The target is the MD-2-related lipid-recognition domain-containing protein from Phlebotominae.

Target sequence: MFRYILVGLLAAGISADLMDGITPCPNNVPLPLDVYVYGCDSLPCWVHNGDIVYFEMDFRVERFTQTLKPGVSLILGPLQIPFEIPPEDQDACGGLIGIVRCPLYQDDIARYGLGMKVEAPVSGVTVNLEFWLEDDWGQRVVCYRREQRIDQPRAIGEK

Starting binder, an 86-residue minibinder: LIEEAERFLAENQAKVAAADDLETLQAIRRDIEDMVQRMKRVEEEEAGSSSSPRRRYRRQQLIIELPILLLKVRRKIRKAAAALAQ

Here is the predicted structure of the unmutated complex.
């Protein structure tokens, strides 16, 4: 109860809970418990091509987990375009928020945050963004999909 | 507050990039957490009011970039703490 209030105040003061529009990944990979995309009140979230998207999620692990590695893909129809995550973000244990740290134990709940620059080869489209975390055995411990609108890049100096 | 937060962001991005010791990083983390709280109060005070599109855009950039900077400093803290444990 008290933990929800603190998390909600920090996240809810900036963004809305988007779980109603979150869809599962293939192969019955567990969904996160919540997803907050900062600056986004309803799906699809809107960014200009080249903007940064920041999100946080709570997730539960089903077993002992020593390491976490993130993955992102942009899905447009039959195309699944893997998104390159910078080296500093490849250790997803470093993205855990609060006092929970790797290793994670069975049924632990952790909060993960990631900022990423959205770059797509086309603008004016809505893609399905797929995000997951893999454990030290290469298994996906959590995965979700959500719609992301990607508009034209911002004009130079528009900021 | 927006202008102050923008200056704070730029200054602390540089501080986080330069700092490698645990004590300095923890001090920076606390300062960033304080700014996040202050920005949250501004968002609550402006709830339901109309503001210019340009002011809303600037505010939106801050609510995205401050948590990202906080995450970056937390990553450096974990790395610095791990190095001391060895």
């Amino acid at each position: 109860m008290f933990r929800y209030i603190l998390v909600g105040l920090l996240a809810a003061g900036i963004s809305a809970d988007l779980m109603d529009g979150i869809t599962p990944c293939p192969n019955n990979v567990p969904l996160p418990l919540d997803v907050y995309v900062y600056g986004c009140d309803s799906l699809p979230c809107w960014v200009h091509n080249g903007d940064i998207v920041y999100f946080e999620m709570d997730f539960r692990v089903e077993r002992f987990t020593q390491t976490l590695k993130p993955g992102v893909s942009l899905i447009l129809g039959p195309l699944q375009i893997p998104f390159e995550i910078p080296p500093e973000d490849q250790d997803a244990c470093g993205g855990l928020i609060g006092i929970v740290r790797c290793p994670l134990y069975q049924d632990d709940i952790a909060r993960y945050g990631l900022g990423m620059k959205v770059e797509a080869p086309v603008s004016g489209v809505t893609v399905n963004l797929e995000f997951w975390l893999e454990d030290d055995w290469g298994q996906r411990v959590v995965c979700y999909r959500r719609e992301q609108r990607i508009d034209q890049p911002r004009a130079i100096g528009e900021k | 507050l927006i202008e102050e937060a923008e200056r704070f962001l730029a200054e602390n991005q540089a501080k986080v990039a330069a700092a490698d010791d645990l004590e300095t990083l923890q001090a920076i983390r606390r300062d960033i957490e304080d700014m996040v709280q202050r920005m949250k109060r501004v968002e609550e005070e402006e709830a339901g009011s109309s503001s210019s599109p340009r002011r809303r855009y600037r505010r939106q950039q801050l609510i995205i970039e401050l948590p990202i900077l906080l995450l970056k400093v937390r990553r450096k803290i974990r790395k610095a703490a791990a190095a001391l444990a060895q």

All structures and effects on binding described here were computed by a predictive model, not measured in a laboratory.

## Round 1: Arg78Lys

The starting design was the first lead. In its third helix, Arg78 hydrogen-bonded to the backbone of target Cys93 and rested against Gly94, near the positively charged Arg101. Variant Arg78Lys, assessed against the target, showed a large predicted loss in affinity. The model could no longer place the binder reliably. Lysine kept the charge, so arginine's reach and broad hydrogen-bonding guanidinium group probably mattered.

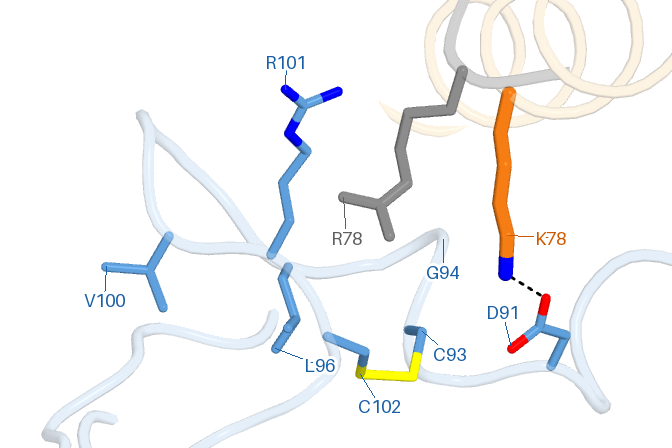
Arg78Lys near target Cys93, Gly94 and Arg101, with the old side chain gray, the new one orange and target residues blue. Only one of the repeated predictions is pictured each time, with dashes for its possible hydrogen bonds; some don't hold up in repeat predictions, and the text doesn't count them.

## Round 2: Gln37Leu and Arg75Lys

Binder Gln37, in helix 2, grazed target Leu10. Arg75, in helix 3, hydrogen-bonded to the target's Glu88 and Asp91 backbones, formed a salt bridge with Asp89 and lay against Gly94. The outcome of the two swaps was a large loss of predicted binding. No dependable complex emerged. Arg75 had more contacts to lose, but the effects could not be separated.

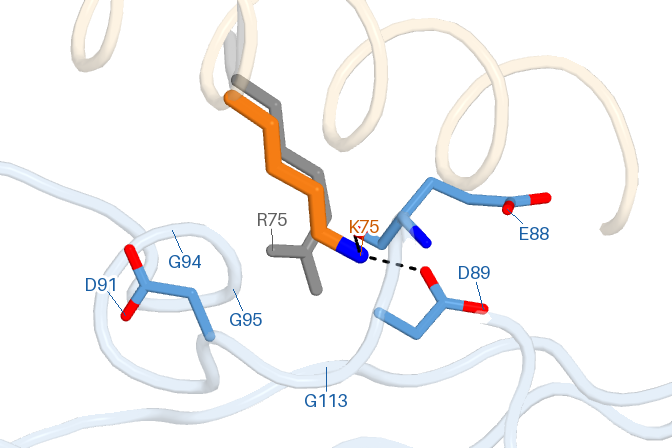
Arg75Lys beside target Glu88, Asp89, Asp91 and Gly94.

## Round 3: Gln37Thr and Leu71Met

Binder Gln37 was swapped again, along with Leu71, which sat in helix 3 against target Tyr54, Gly95 and Gly113. Together they made the binder bind far worse in the prediction, and its placement became uncertain. Flexible methionine may have fitted this glycine-lined surface less well than branched leucine, although Thr37 could also have contributed.

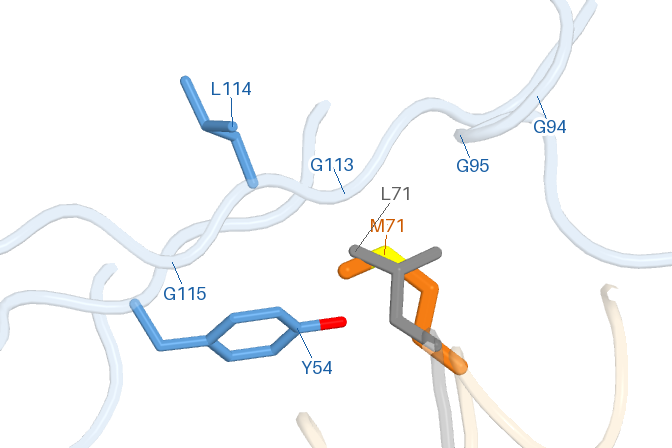
Leu71Met among target Tyr54, Gly95 and Gly113.

## Round 4: Tyr57His

Binder Tyr57, in helix 3, leaned on target Arg154 and Lys159. In this model, Tyr57His appeared to leave the binder worse at binding the target. No trustworthy arrangement was found. The smaller ring may have given up support that this particular lead needed.

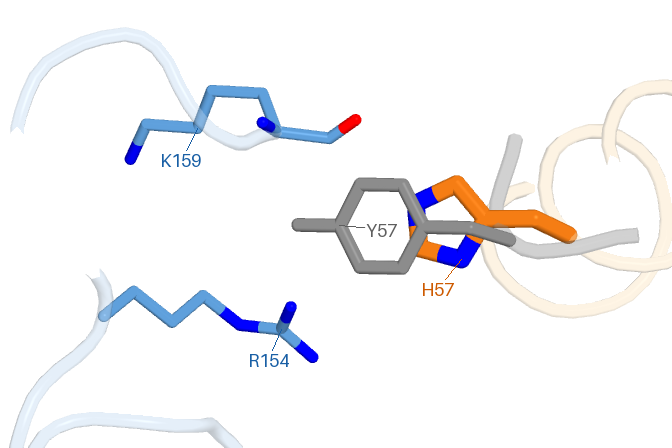
Tyr57His near target Arg154 and Lys159.

## Round 5: Arg75Gly

This swap removed the binder side chain that engaged target Glu88, Asp89, Asp91 and Gly94. The short version for Arg75Gly: likely much worse binding. The binder had no well-defined position on the target. Glycine offered no charge or side-chain hydrogen bonds to this acidic patch, and may also have loosened the helix.

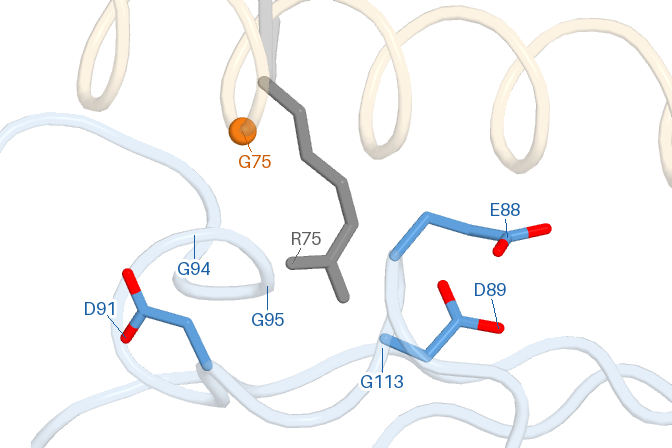
Arg75Gly beside target Glu88, Asp89, Asp91 and Gly94.

## Round 6: Pro67Lys

Binder Pro67, within helix 3, touched target Tyr38 and Tyr54. Compared with the current lead, the binder carrying Pro67Lys showed a gain in predicted affinity and became the new lead.

Lys67 kept both tyrosine contacts and added a salt bridge to target Glu56. Binder Ile64 reached target Tyr54, Ile68 reached Ile52, and Tyr57 hydrogen-bonded to Arg154, while contacts with target Lys159 and Ile14, and that of Arg78 with Gly94, disappeared. Proline lacks the backbone NH that a helix uses for hydrogen bonding, so removing it may have mattered more than adding charge.

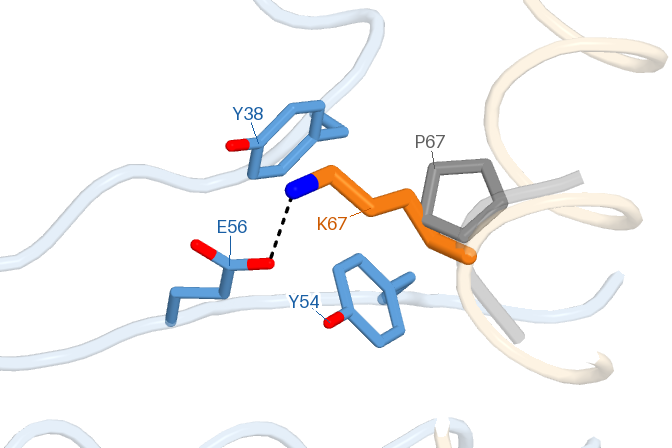
Pro67Lys with target Tyr38, Tyr54 and Glu56.

## Round 7: Lys40Ile

Binder Lys40, in helix 2, only brushed target Tyr38. Variant Lys40Ile showed essentially no change in computed affinity and was not kept. Isoleucine made equally marginal contact, probably sitting too far out for its hydrophobicity to count.

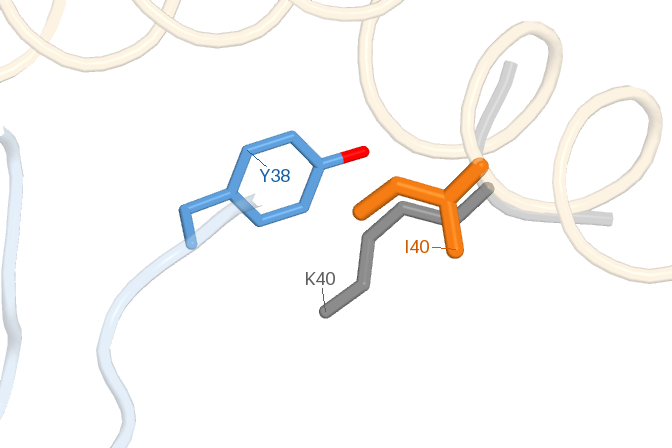
Lys40Ile near target Tyr38.

## Round 8: Arg75Lys and Ala81Glu

In the current lead, Arg75 engaged the target's Glu88 backbone, Asp89 and Gly94, while Ala81, farther along helix 3, had no consistent partner. The predicted outcome of the pair was no real change in binding, and neither swap was kept.

Lys75 retained the Glu88 and Gly94 contacts but lost the Asp89 salt bridge. Glu81 formed a salt bridge with target Arg101, which also lay close to the like-charged binder Arg78. One ion pair may have compensated for the other.

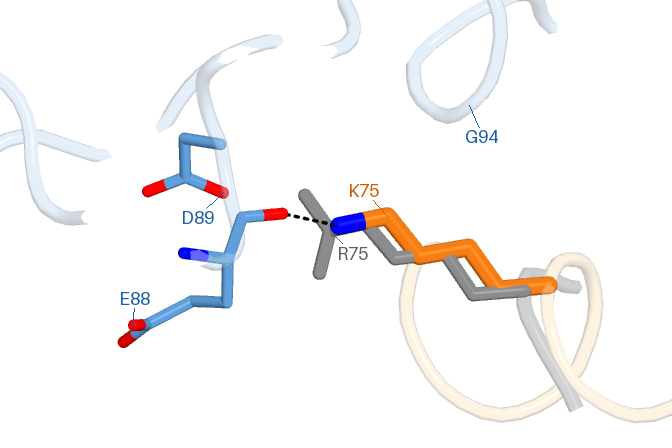
Arg75Lys beside target Glu88, Asp89 and Gly94.

## Round 9: Lys67Leu and Leu71Pro

Binder Lys67 contacted target Tyr38, Tyr54 and Glu56, and Leu71 lay against Gly95 and Gly113. These swaps made the binder bind far worse, according to the model. Leu67 retained only Tyr54, and Pro71 only Gly95. A proline in the middle of the binding helix was a plausible cause, but neither swap was tried alone.

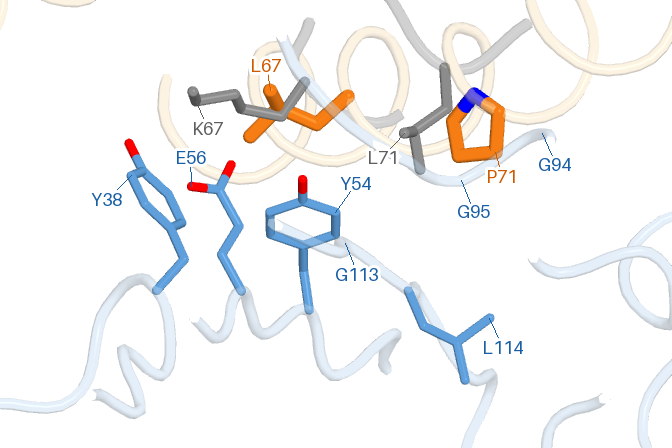
Lys67Leu and Leu71Pro near target Tyr38, Tyr54, Glu56, Gly95 and Gly113.

## Round 10: Tyr57His

Binder Tyr57 now both rested on target Arg154 and hydrogen-bonded to it. In this model, Tyr57His appeared to leave the binder no better or worse at binding, so the current lead stood. His57 made only a glancing contact with Arg154. The contrast with round 4 suggested that, with Lys67 present, the binder depended less on position 57.

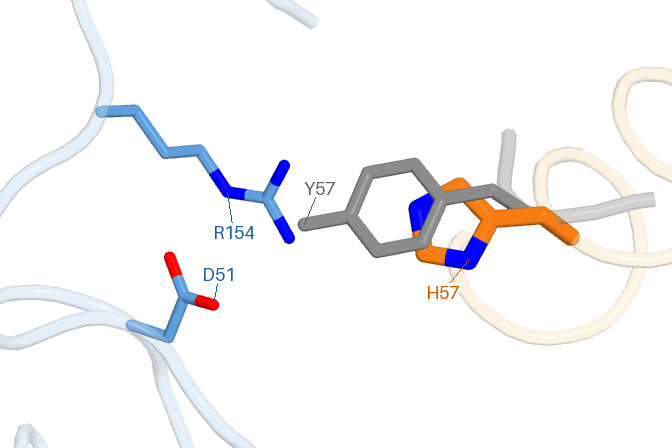
Tyr57His near target Asp51 and Arg154.

## Round 11: Lys67Met

This swap replaced the binder lysine spanning target Tyr38, Tyr54 and Glu56 with an uncharged chain of similar length. The short version for Lys67Met: likely no change, and Lys67 stayed.

Met67 kept both tyrosine contacts without the salt bridge, while binder Ile68 lost touch with target Ile52 and Tyr54. The gain in round 6 therefore probably came from replacing proline with a long, helix-friendly side chain, with charge being optional.

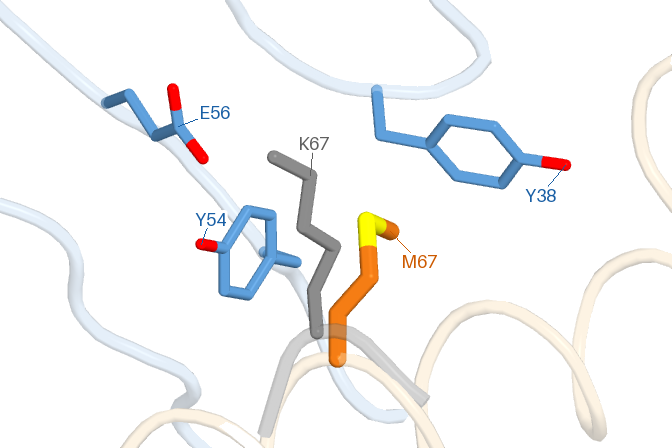
Lys67Met with target Tyr38, Tyr54 and Glu56.

## Round 12: Arg74Ala and Arg75His

In helix 3, Arg74 skimmed target Leu96 and Ile97, while Arg75 engaged Glu88, Asp89 and Gly94. Compared with the current lead, the binder carrying both swaps showed a loss of predicted affinity. Ala74 had no lasting contact, and His75 kept only Gly94. Histidine, shorter and mostly neutral, seemed poorly suited to the acidic patch, though losing Arg74 may also have hurt.

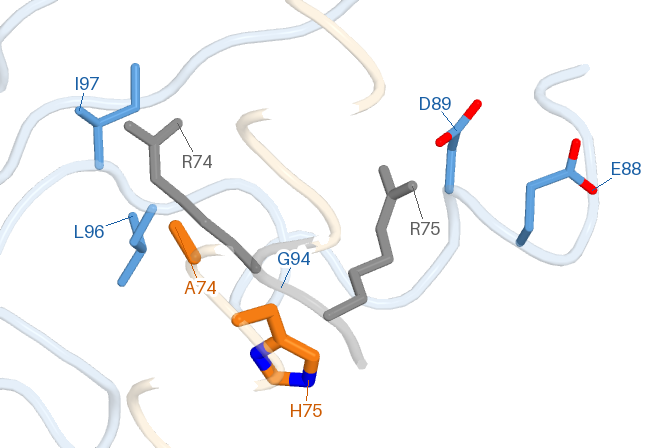
Arg74Ala and Arg75His near target Glu88, Asp89, Gly94, Leu96 and Ile97.

## Round 13: Ile68Pro

Binder Ile68, in helix 3, nestled against Ile52, Tyr54 and Gly115 on the target's strands. Variant Ile68Pro showed a loss in modelled affinity. Pro68 touched only Tyr54, and binder Arg58 came close to the like-charged target Lys159. Proline probably both reduced the hydrophobic contact and strained the helix.

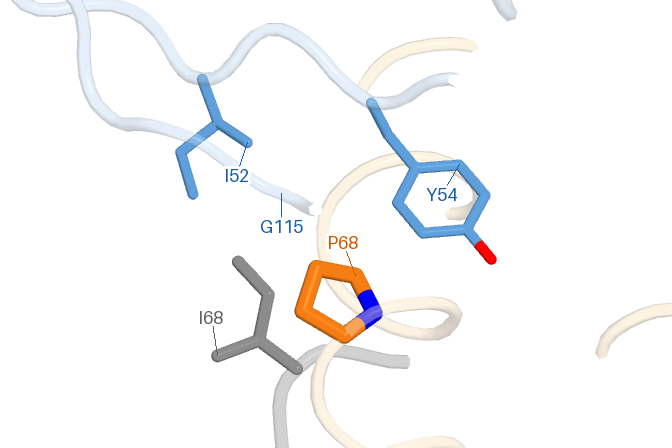
Ile68Pro against target Ile52, Tyr54 and Gly115.

## Round 14: Tyr57His and Leu70His

Binder Tyr57 was hydrogen-bonded to target Arg154, while Leu70, also in helix 3, had no steady partner. The outcome of the pair was a large gain in predicted binding, and both swaps passed into the new lead.

His57 made no regular contact, but His70 settled against target Ile97. Binder Arg74 gained hydrogen bonds to the target's Leu96 and Gly98 backbones, and Leu71 reached Leu114, although Ile68 lost Tyr54 and Gly115. Since Tyr57His alone had been neutral on the same lead, Leu70His was the likelier source, perhaps by seating the helix against the target's Leu96–Gly98 loop. It was never tried without His57.

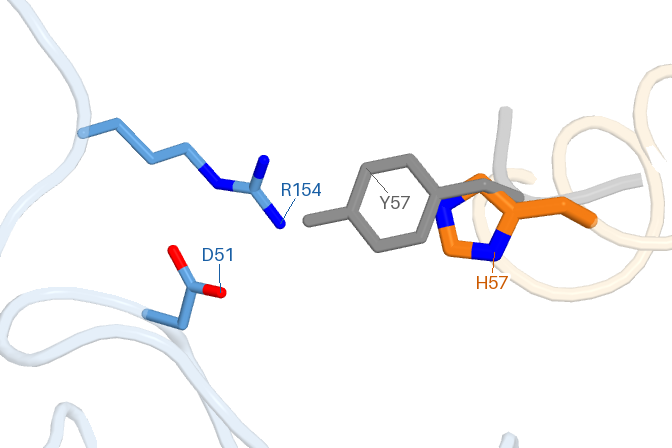
Tyr57His near target Asp51 and Arg154.

## Round 15: Ile63Trp

Binder Ile63, in helix 3, rested on target Tyr38. Ile63Trp made the binder bind far worse in the prediction. Trp63 still touched Tyr38 and binder Ile68 regained target Gly115, but Arg75 lost its hydrogen bond to the target's Asp91 backbone. The bulky ring may have shifted the helix, though these small changes did not explain so large a drop.

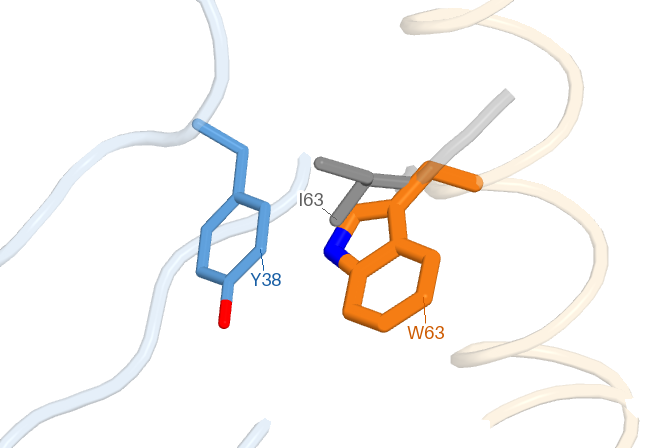
Ile63Trp against target Tyr38.

## Round 16: Arg78Lys

In the current lead, Arg78 formed a salt bridge with target Asp91 and lay against Cys93. In this model, Arg78Lys appeared to leave the binder much worse at binding.

Lys78 kept the salt bridge but lost Cys93. Binder Leu71 also lost target Tyr54 and Leu114, and Arg75 lost its Asp91 backbone bond. As in round 1, charge alone seemed insufficient, and arginine's shape may have held neighboring contacts in place.

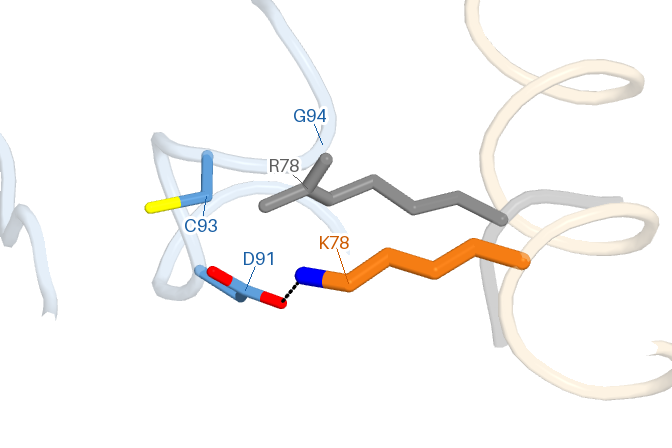
Arg78Lys near target Asp91, Cys93 and Gly94.

## Round 17: Ile64Pro

Binder Ile64, in helix 3, contacted both Tyr38 and Tyr54 of the target. The short version for Ile64Pro: likely much worse binding. The model could not settle on a bound structure. Proline probably disturbed the helix while removing a good hydrophobic partner for the two rings.

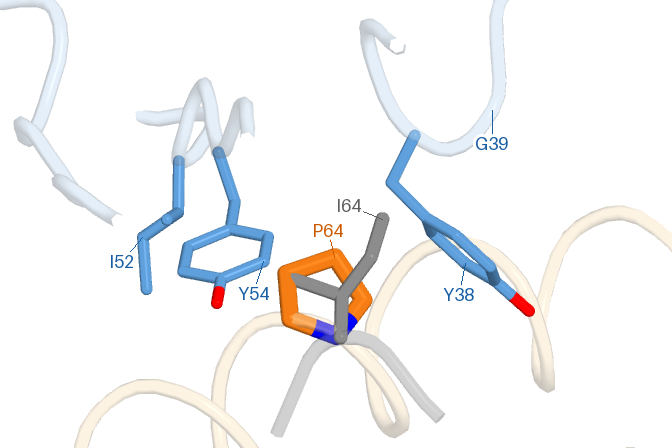
Ile64Pro near target Tyr38, Gly39, Ile52 and Tyr54.

## Round 18: Arg75Lys

Binder Arg75 hydrogen-bonded to the target's Glu88 and Asp91 backbones, paired with Asp89 and pressed against Glu88 and Gly94. Compared with the current lead, the binder carrying Arg75Lys alone showed a large loss of predicted affinity.

Lys75 kept the salt bridge, the Glu88 hydrogen bond and Gly94, but lost the Asp91 bond and its snug fit against Glu88. A single amine apparently could not bridge as many partners as a guanidinium. The neutral result in round 8 had come on an earlier lead, with Glu81 possibly compensating.

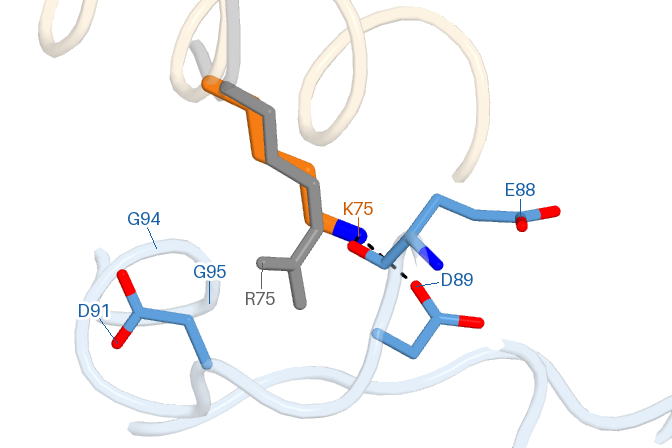
Arg75Lys beside target Glu88, Asp89, Asp91 and Gly94.

## The final design

The best design was the lead from round 14, carrying Tyr57His, Pro67Lys and Leu70His. It had a confidently modelled interface and was predicted to bind far better than the start.

Final sequence: LIEEAERFLAENQAKVAAADDLETLQAIRRDIEDMVQRMKRVEEEEAGSSSSPRRRHRRQQLIIELKILHLKVRRKIRKAAAALAQ

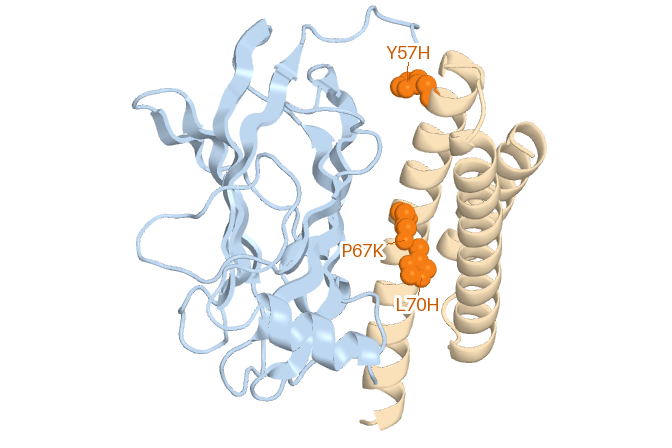
The whole final complex, with the target pale blue, the binder pale orange and side chains that differ from the start as orange spheres.

## What this target wants

The predictions favored one continuous helix, the binder's third, lying across an aromatic surface and an acidic patch. Isoleucines at binder positions 63, 64 and 68 and leucine at 71 supplied moderate-sized hydrophobic partners for target Tyr38, Ile52, Tyr54 and the surface around Gly113. Position 67 suited a long, flexible side chain across the two tyrosines, either lysine or methionine.

Farther along, the predictions favored His70 against target Ile97, with Arg74 bonding to the neighboring loop backbone. They favored arginine specifically at 75 and 78, facing target Glu88, Asp89, Asp91 and Cys93. Position 40 seemed peripheral, as did 57 once Lys67 was present.

The predictions argued against proline in the binding helix, tryptophan at 63, and treating lysine as interchangeable with arginine at 75 or 78.